Design review of a minibinder against a FitA-like protein

The site on this FitA-like ribbon-helix-helix domain-containing protein from Desulfovibrionaceae posed a problem of mixed chemistry. Its helices carried hydrophobic side chains among charged ones, while nearby loops presented prolines, hydroxyls and backbone groups. A binder had to cover the nonpolar surface without leaving buried polar groups short of partners.

Target sequence: MPTITIRNIDEPTVKALKALAKERGIPYNSVEELLRREIATLTQTEDASGSDLPITLYMTPALPRHYVAEREDGSRWLVLSTTTGKQAWASASEYKGNYDLERLPAYMAKLYLPED

Starting binder, 64 residues in two helices: SKELERELRRKMRRFLIVAHMYNMAREAAKNGPYPKEAAKDAKALRKELLEIFVEIVDLYKAMQ

This is the structural model for those sequences.
């Protein structure tokens, strides 16, 4: 499972994030704290959740706008990372790639259950 | 509202995943077998990361 953190982002990108927050009148540290809290929540949820979901999600940096959703029958589908549930499945297409895929945490798969 | 809170949490989760993908692409650009392709991936991921961040900030601001 990937280690999710915001501490490994390069300094030029962090500087850009800070500038975007400042431009909008929002303290960067306030948003950073929200993100840290969400990481803690996801870590706790992942530890408590089983892996019996009908969908497994994968990602690769080569597909910046998609996840690969694997169903129980082994079929693999591209779903847009900007949508969830029924909307994501309505636009899903067959994954035919051979990229090196990394499994996403189970909490992400819950966002792509077909009945959402 | 509960709808705004759900949307904010969804965007924060996406931001965190894209940040992870960005870090992976940057590392692959330095130490991987296809550095130019990984660098292109990193550029696209950086753009996506900044866009999601703006969405988070705007949503957070609207909730204030």
């Amino acid at each position: 499972m990937p280690t999710i953190t915001i501490r490994n982002i390069d300094e030029p990108t962090v500087k850009a994030l800070k500038a975007l927050a400042k431009e909008r009148g929002i303290p960067y540290n306030s948003v950073e704290e929200l993100l840290r809290r969400e990481i803690a929540t996801l870590t706790q949820t992942e530890d408590a959740s089983g892996s019996d979901l009908p969908i497994t999600l994968y990602m690769t940096p080569a597909l910046p706008r998609h996840y690969v959703a694997e169903r129980e029958d082994g079929s693999r589908w591209l779903v847009l990372s900007t949508t969830t549930g029924k909307q994501a499945w309505a636009s899903a297409s067959e994954y035919k790639g051979n990229y090196d895929l990394e499994r996403l945490p189970a909490y992400m798969a819950k966002l792509y259950l077909p009945e959402d | 509202s509960k709808e705004l809170e759900r949307e904010l949490r969804r965007k924060m989760r996406r931001f965190l995943i894209v940040a992870h993908m960005y870090n992976m692409a940057r590392e692959a650009a330095k130490n991987g077998p296809y550095p130019k392709e990984a660098a292109k991936d990193a550029k696209a991921l950086r753009k996506e990361l900044l866009e999601i961040f703006v969405e988070i900030v705007d949503l957070y601001k609207a909730m204030q």

All structures and binding effects described here were computed, and none was measured. Each variant added binder mutations to the incumbent, the best design at that point, and was judged against it.

1. H20N/E48Q/Y60S changed three separate contacts. Binder His20 had touched target Pro2 and hydrogen-bonded to Glu102 and the Thr3 backbone. Binder Glu48 had paired with target Arg65, and Tyr60 had covered target Ile26, Ser30 and Leu34. Predicted binding was essentially unchanged, and the incumbent stayed. All three replacements merely grazed the target, suggesting that the original contacts were dispensable.

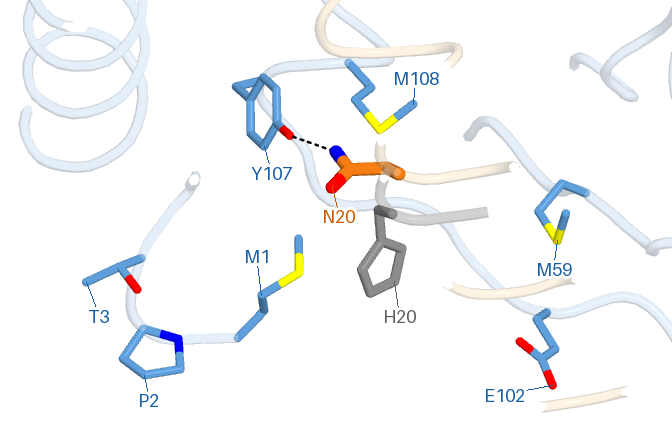
H20N, with the old side chain gray, the new one orange and target residues, including Pro2, Thr3, Glu102 and Met108, blue. Each close-up shows one of several predicted models, with close polar atoms joined by dashes; only those that persist from model to model count as bonds in the text.

2. F15Y/E48K/D58Q altered a ring lying against target Leu17 and Leu35, and acids paired with target Arg65 and Arg24. Modelled binding held level, so nothing was kept. Binder Tyr15 retained the Leu35 contact, while both salt bridges disappeared. A new bridge from binder Asp41 to target Arg65 may have compensated.

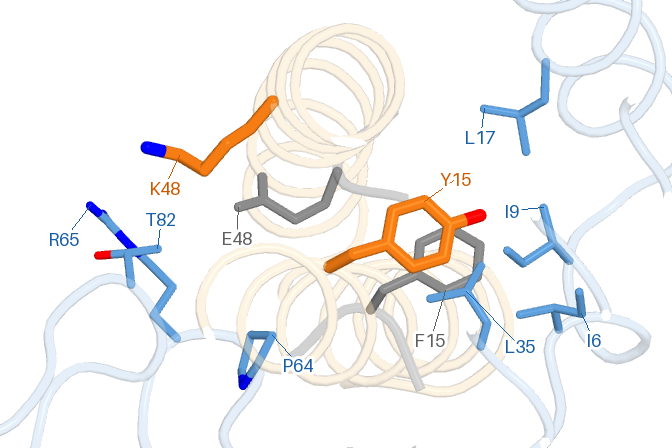
F15Y/E48K with target Leu17, Leu35, Arg65 and Thr82.

3. In R13L/F53L/V57A, the arginine had paired with target Glu38 and touched Leu42. The phenylalanine had sat among target Leu17, Leu20, Ala21, Tyr28 and Val31, and the valine against Arg24 and Ile26. The variant was predicted to diminish binding greatly and was dropped. No reliable bound structure emerged, though lost packing and charge pairing were both plausible causes.

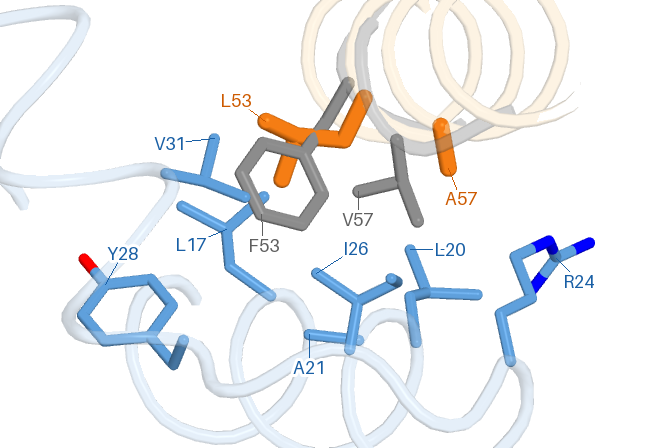
F53L/V57A laid onto the incumbent's pose, with target Leu17, Leu20, Arg24, Ile26 and Tyr28.

4. R13K/L49I/F53H changed the partner of target Glu38, a leucine brushing target Ile9 and Thr13, and the ring in the hydrophobic pocket around target Leu17. Predicted binding fell sharply, leaving the incumbent in place. The variant could not be positioned with confidence. Since the other mutations were conservative, a polar histidine in that pocket was the likeliest cause.

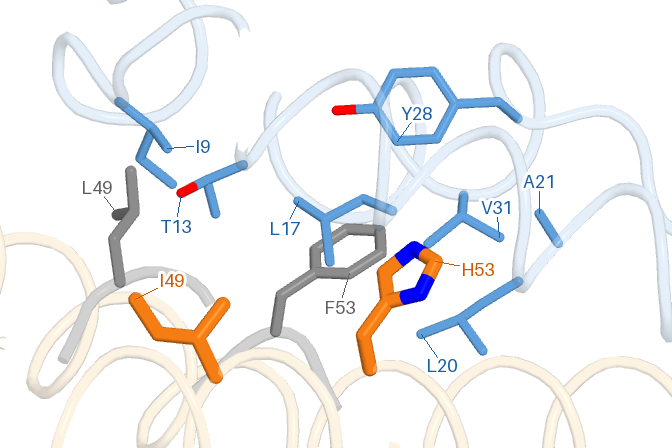
F53H/L49I with target Ile9, Thr13, Leu17, Leu20 and Tyr28.

5. M12L replaced a first-helix methionine resting on target Leu34, Leu35 and Glu38. It made no appreciable difference to computed binding and was not adopted. Leucine reached the same residues, so either hydrophobic shape appeared to fit.

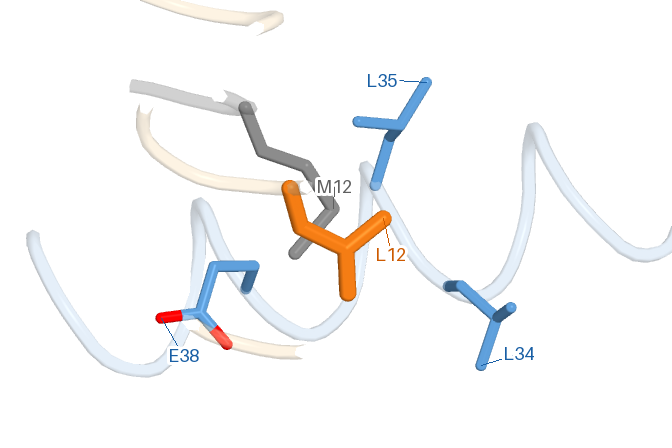
M12L beside target Leu34, Leu35 and Glu38.

6. I17M/L45Y/Y60K replaced an isoleucine touching target Ile4, Tyr67, Leu104 and Met108, a leucine on target Pro61 and Pro64, and the tyrosine over target Ile26. Predicted binding matched the incumbent's, and no mutation was retained. Binder Met17 lay against target Tyr67, Met108, Leu111 and Tyr112, while Tyr45 hydrogen-bonded to the target's Pro64 backbone. Binder Lys60 preserved the tyrosine's contacts, probably through its aliphatic stem.

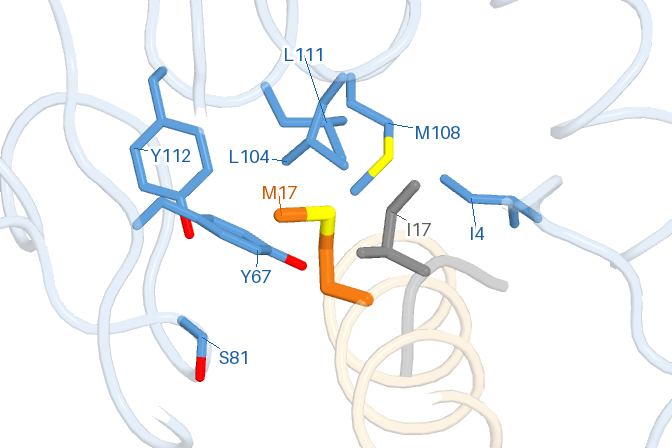
I17M among target Tyr67, Met108, Leu111 and Tyr112.

7. Y22T/M24E/D41W changed a tyrosine hydrogen-bonded to target Asp10 and Thr13, a methionine on target Met59 and Pro61, and an aspartate beside target Pro61 and Ala62. The incumbent remained, with modelled binding about equal. Binder Thr22 had no lasting contact, Glu24 still touched target Met59, and Trp41 covered target Pro64 and Arg65. Gains and losses may have cancelled.

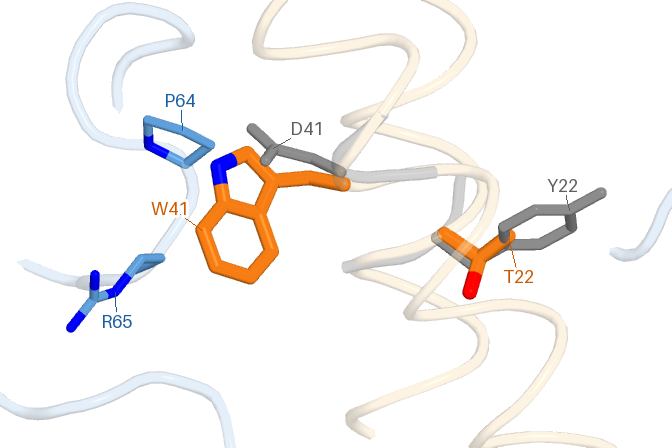
D41W/Y22T with target Pro64 and Arg65, the old binder laid onto the new pose.

8. R9V/M12Q/E48Q replaced the salt-bridge partners of target Glu38 and Arg65, along with the methionine on target Leu34 and Leu35. The predicted effect was neutral, and the variant was set aside. Binder Gln12 kept the methionine's packing and added a hydrogen bond to the target's Leu34 backbone. Binder Arg13 still paired with Glu38 and binder Asp41 picked up Arg65, suggesting redundancy among the charge pairs.

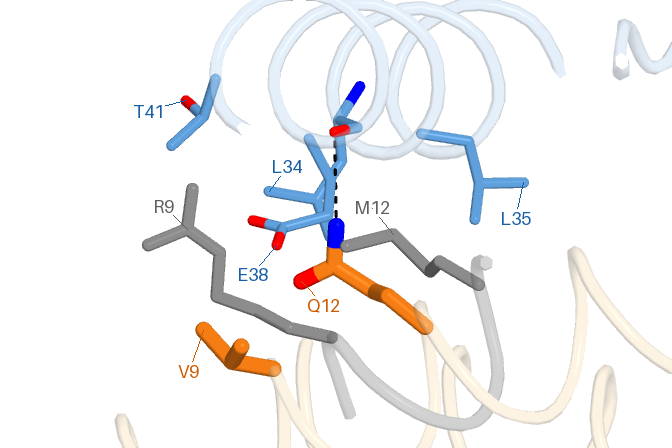
M12Q/R9V beside target Leu34, Leu35, Glu38 and Thr41.

9. I52T altered a second-helix residue with no persistent target contact. Computed binding was unmoved, as was the incumbent. Threonine also stayed clear of the target, consistent with a position outside the interface.

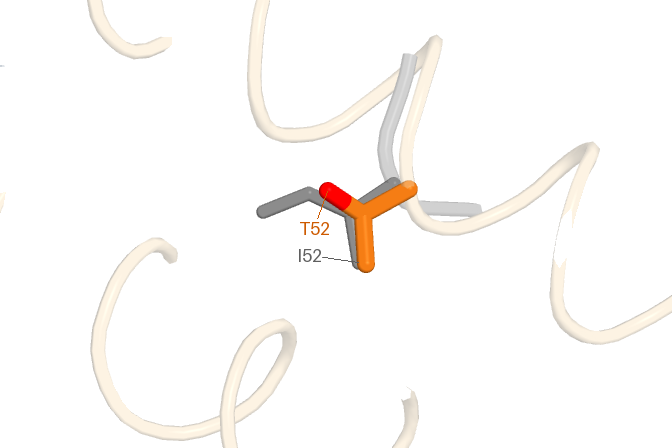
I52T, with no target residue near enough to draw.

10. F15Q/R46Q/F53D replaced the ring on target Leu17 and Leu35, an arginine hydrogen-bonded to target Thr13, and the pocket phenylalanine. Together they were predicted to diminish binding severely and were discarded. The bound arrangement was uncertain. Burying aspartate among hydrophobic residues would be costly, although either glutamine could have contributed.

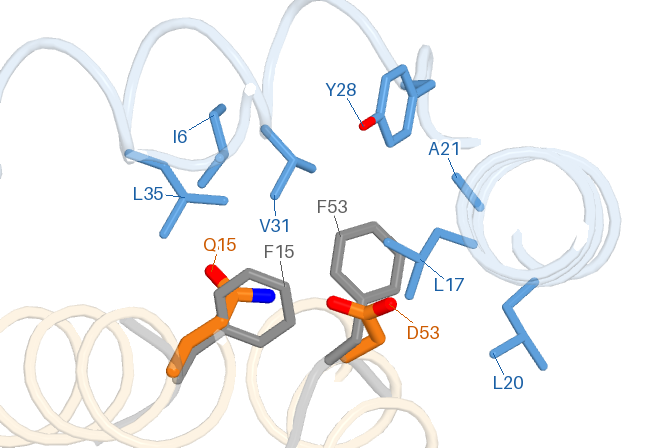
F53D/F15Q laid onto the incumbent's pose, with target Leu17, Leu20, Tyr28 and Leu35.

11. R14G/R26I/F53N changed an arginine contacting target Ser81 and Thr82 near Arg65, another paired with target Asp10, and the pocket phenylalanine. A steep predicted loss of binding ruled it out, and no dependable complex was obtained. Asparagine probably suited the nonpolar pocket poorly, and glycine may also have loosened the first helix.

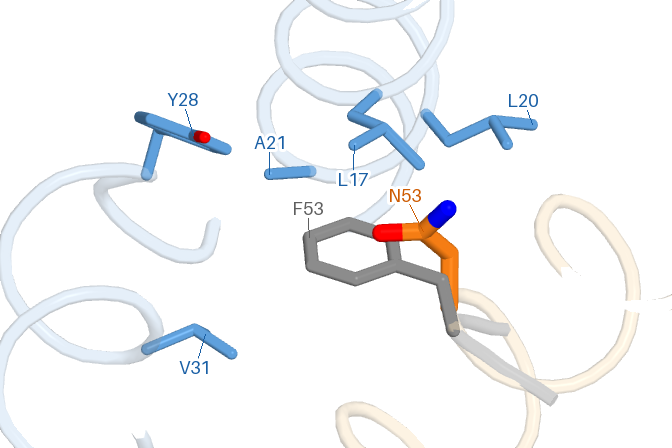
F53N laid onto the incumbent's pose, amid target Leu17, Leu20, Ala21, Tyr28 and Val31.

12. F15I/L16R/I17Y spanned consecutive first-helix positions. Binder Phe15 had touched target Leu17 and Leu35, Leu16 had met target Ile4, Leu35, Glu38 and Ile39, and Ile17 had faced target Tyr67 and its neighbours. Predicted binding diminished greatly, and the incumbent stood. With no trustworthy placement, the cause remained open, but a buried arginine or crowding by tyrosine was plausible.

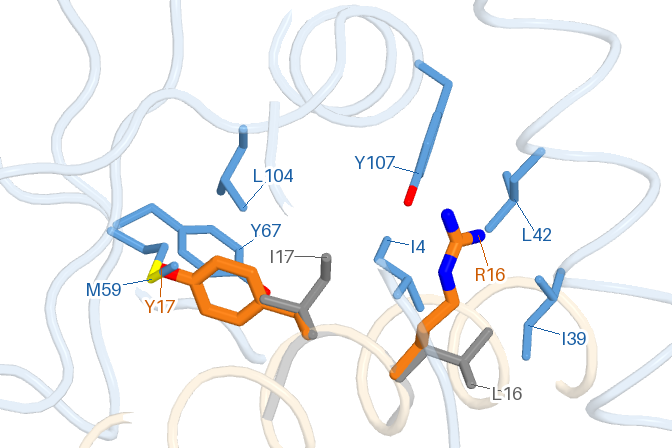
I17Y/L16R laid onto the incumbent's pose, with target Ile4, Ile39, Tyr67 and Leu104.

13. M12Q/A25E/F53M replaced the methionine on target Leu34 and Leu35, an alanine just reaching target Pro61, and the pocket phenylalanine. The combination was predicted to diminish binding heavily and was not kept. Its geometry was unresolved. Because variant 8 had tolerated M12Q, suspicion fell on the added acid or on flexible methionine standing in for a flat ring.

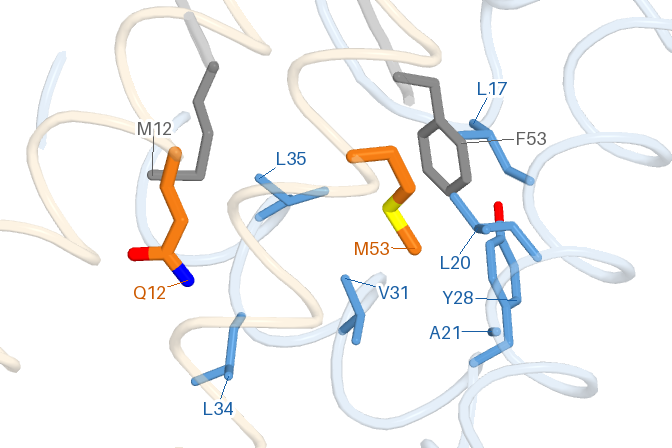
F53M/M12Q with target Leu17, Leu20, Tyr28, Leu34 and Leu35.

14. M12L/I17S/V57M changed the same methionine, the isoleucine against target Ile4, Tyr67, Leu104 and Met108, and the valine on target Arg24 and Ile26. This variant was predicted to boost binding and became the incumbent. Binder Ser17 hydrogen-bonded to target Tyr112 and the Ser81 backbone, and through its own backbone to Tyr67. Binder Met57 additionally reached target Leu20 and Ala21, while Leu12 kept the earlier contacts. As M12L alone had been neutral, the new hydrogen bonds, the fuller packing or both probably supplied the gain.

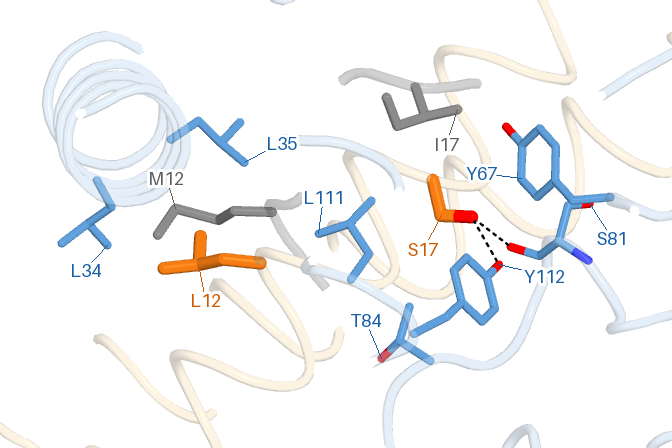
I17S/M12L with target Leu34, Leu35, Tyr67, Ser81 and Tyr112.

15. R14E reversed the charge of a residue that now touched target Thr84 and hydrogen-bonded to the Thr82 backbone. A predicted boost in binding carried it into the incumbent. The glutamate only skimmed target Ser81, Thr82, Thr84 and Gln87, so direct contacts did not explain the gain. Relief of repulsion was possible, since binder Arg14 had lain near target Arg65 in the starting model.

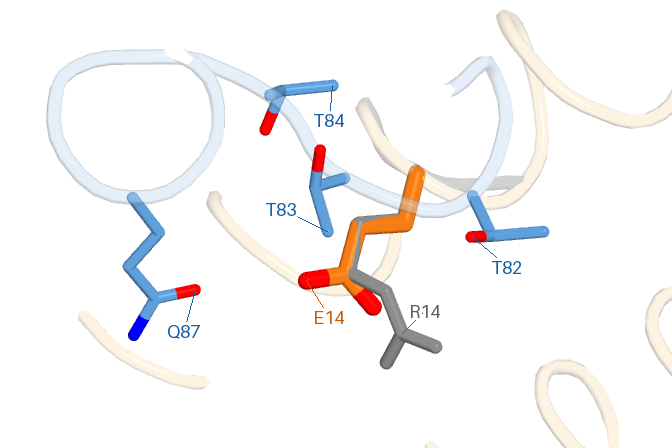
R14E beside target Thr82, Thr83, Thr84 and Gln87.

16. M21H/R26Y/F53L replaced a methionine on target Pro64, Tyr67 and Ser81, the partner of target Asp10, and the ring touching target Leu17, Leu20, Tyr28 and Val31. Computed binding diminished sharply, and none was retained. Binder His21 gained hydrogen bonds to target Ser81 and the Leu63 and Pro64 backbones. However, binder Tyr26 lost the salt bridge and Leu53 no longer reached target Tyr28, losses that apparently outweighed the added bonds.

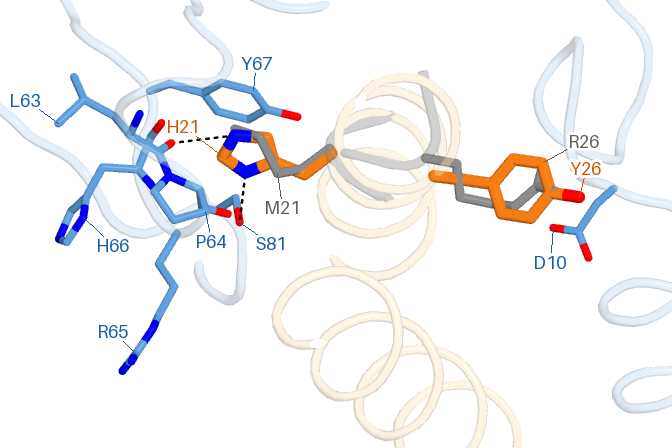
M21H/R26Y with target Asp10, Leu63, Pro64, Tyr67 and Ser81.

17. S17I/D41A/M57L changed the serine bonded to target Tyr67, Ser81 and Tyr112, an aspartate paired with target Arg65, and the methionine spanning target Leu20, Ala21, Arg24 and Ile26. It was predicted to diminish binding, so the incumbent stayed. Binder Leu57 kept the methionine's partners, but Ile17 traded hydrogen bonds for packing against target Tyr67 and Leu111, and Ala41 gave up the salt bridge. The lost polar interactions were the likelier explanation.

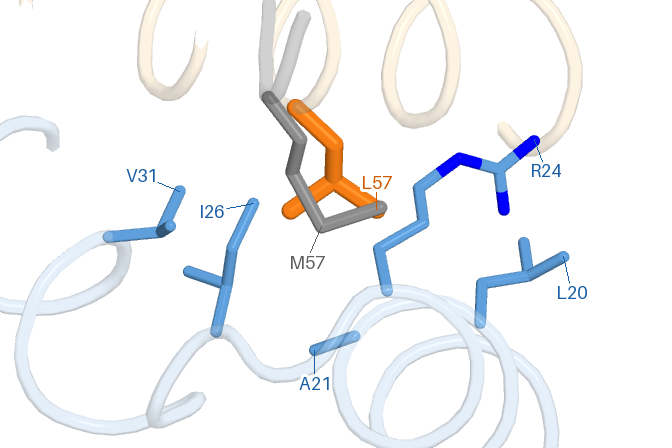
M57L among target Leu20, Ala21, Arg24, Ile26 and Val31.

18. A38G/D41N/E48D altered three second-helix residues: an alanine with no stable target contact, the aspartate engaging target Pro64 and Arg65, and a glutamate on target Thr82. The set was predicted to boost binding, and all three were adopted. Binder Asn41 hydrogen-bonded to the backbone of target Arg65, while binder Asp48 took over the salt bridge. Engaging both parts of that arginine may have helped, though no mutation was isolated.

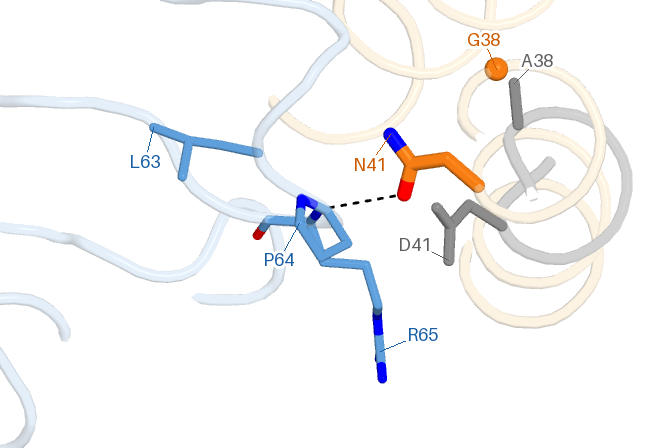
D41N/A38G near target Leu63, Pro64 and Arg65.

19. F15L/Y22R/F53V replaced three aromatics: one on target Ile6, Ile9 and Leu35, one bonded to target Asp10 and Thr13, and one in the pocket. Predicted binding fell far below the incumbent's, and the variant was dropped. Binder Arg22 paired with target Asp10 and kept the Thr13 bond, but Leu15 retained only target Leu35, and Val53 only target Leu17. The smaller side chains probably left both hydrophobic patches underfilled.

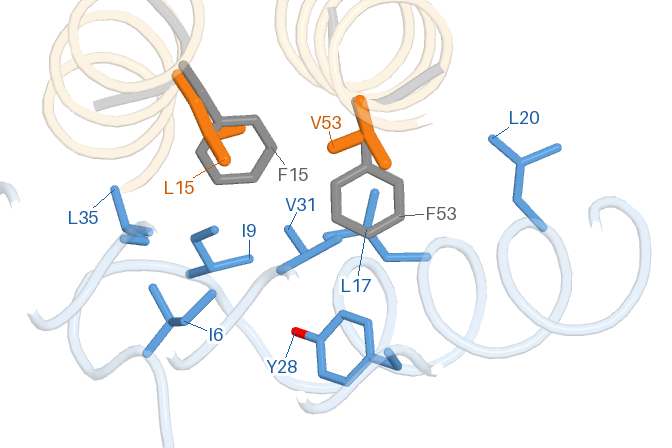
F53V/F15L with target Ile6, Ile9, Leu17, Leu20, Tyr28, Val31 and Leu35.

The best design was variant 18, which carried M12L/R14E/I17S/A38G/D41N/E48D/V57M. Together these mutations were predicted to boost binding greatly over the start, with a confidently modelled interface.

Final sequence: SKELERELRRKLREFLSVAHMYNMAREAAKNGPYPKEGAKNAKALRKDLLEIFVEIMDLYKAMQ

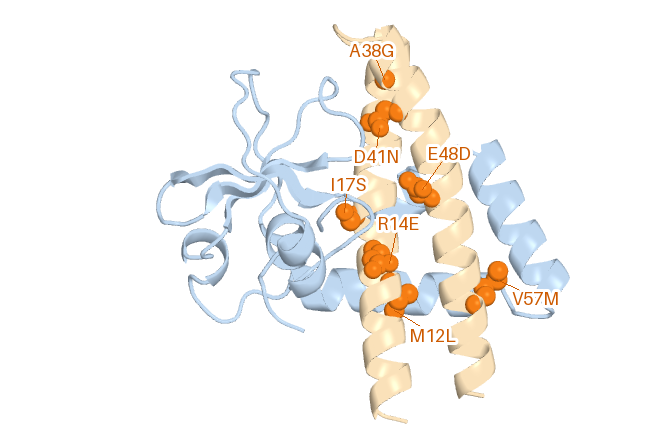
The final complex, with the target pale blue, the binder pale orange and side chains differing from the start as orange spheres.

The predictions favored a hydrophobic core built around binder Phe53, seated against target Leu17, Leu20, Tyr28 and Val31. Every variant that replaced it, whether with a polar or a nonpolar residue, lost heavily in predicted binding, although each also carried other mutations. Binder Phe15 and Leu16 covered the patch around target Leu35, with tyrosine tolerated at 15, and binder Met57 extended the packing beside the pocket.

Toward the target's loops, the predictions favored polar side chains: serine at binder position 17 facing target Tyr67, Ser81 and Tyr112, glutamate over arginine at 14, and asparagine at 41 with aspartate at 48 around target Arg65. Of these, only R14E was tested alone. Binder Arg13 and Arg26 kept salt bridges to target Glu38 and Asp10, but their separate worth was unresolved. Binder positions 9, 12, 20, 24, 45, 52, 58 and 60 accepted the substitutions tried. The models argued against shrinking the aromatic anchors, putting charge into the hydrophobic core at 16 or 53, and relying on extra hydrogen bonds elsewhere to repay lost core packing.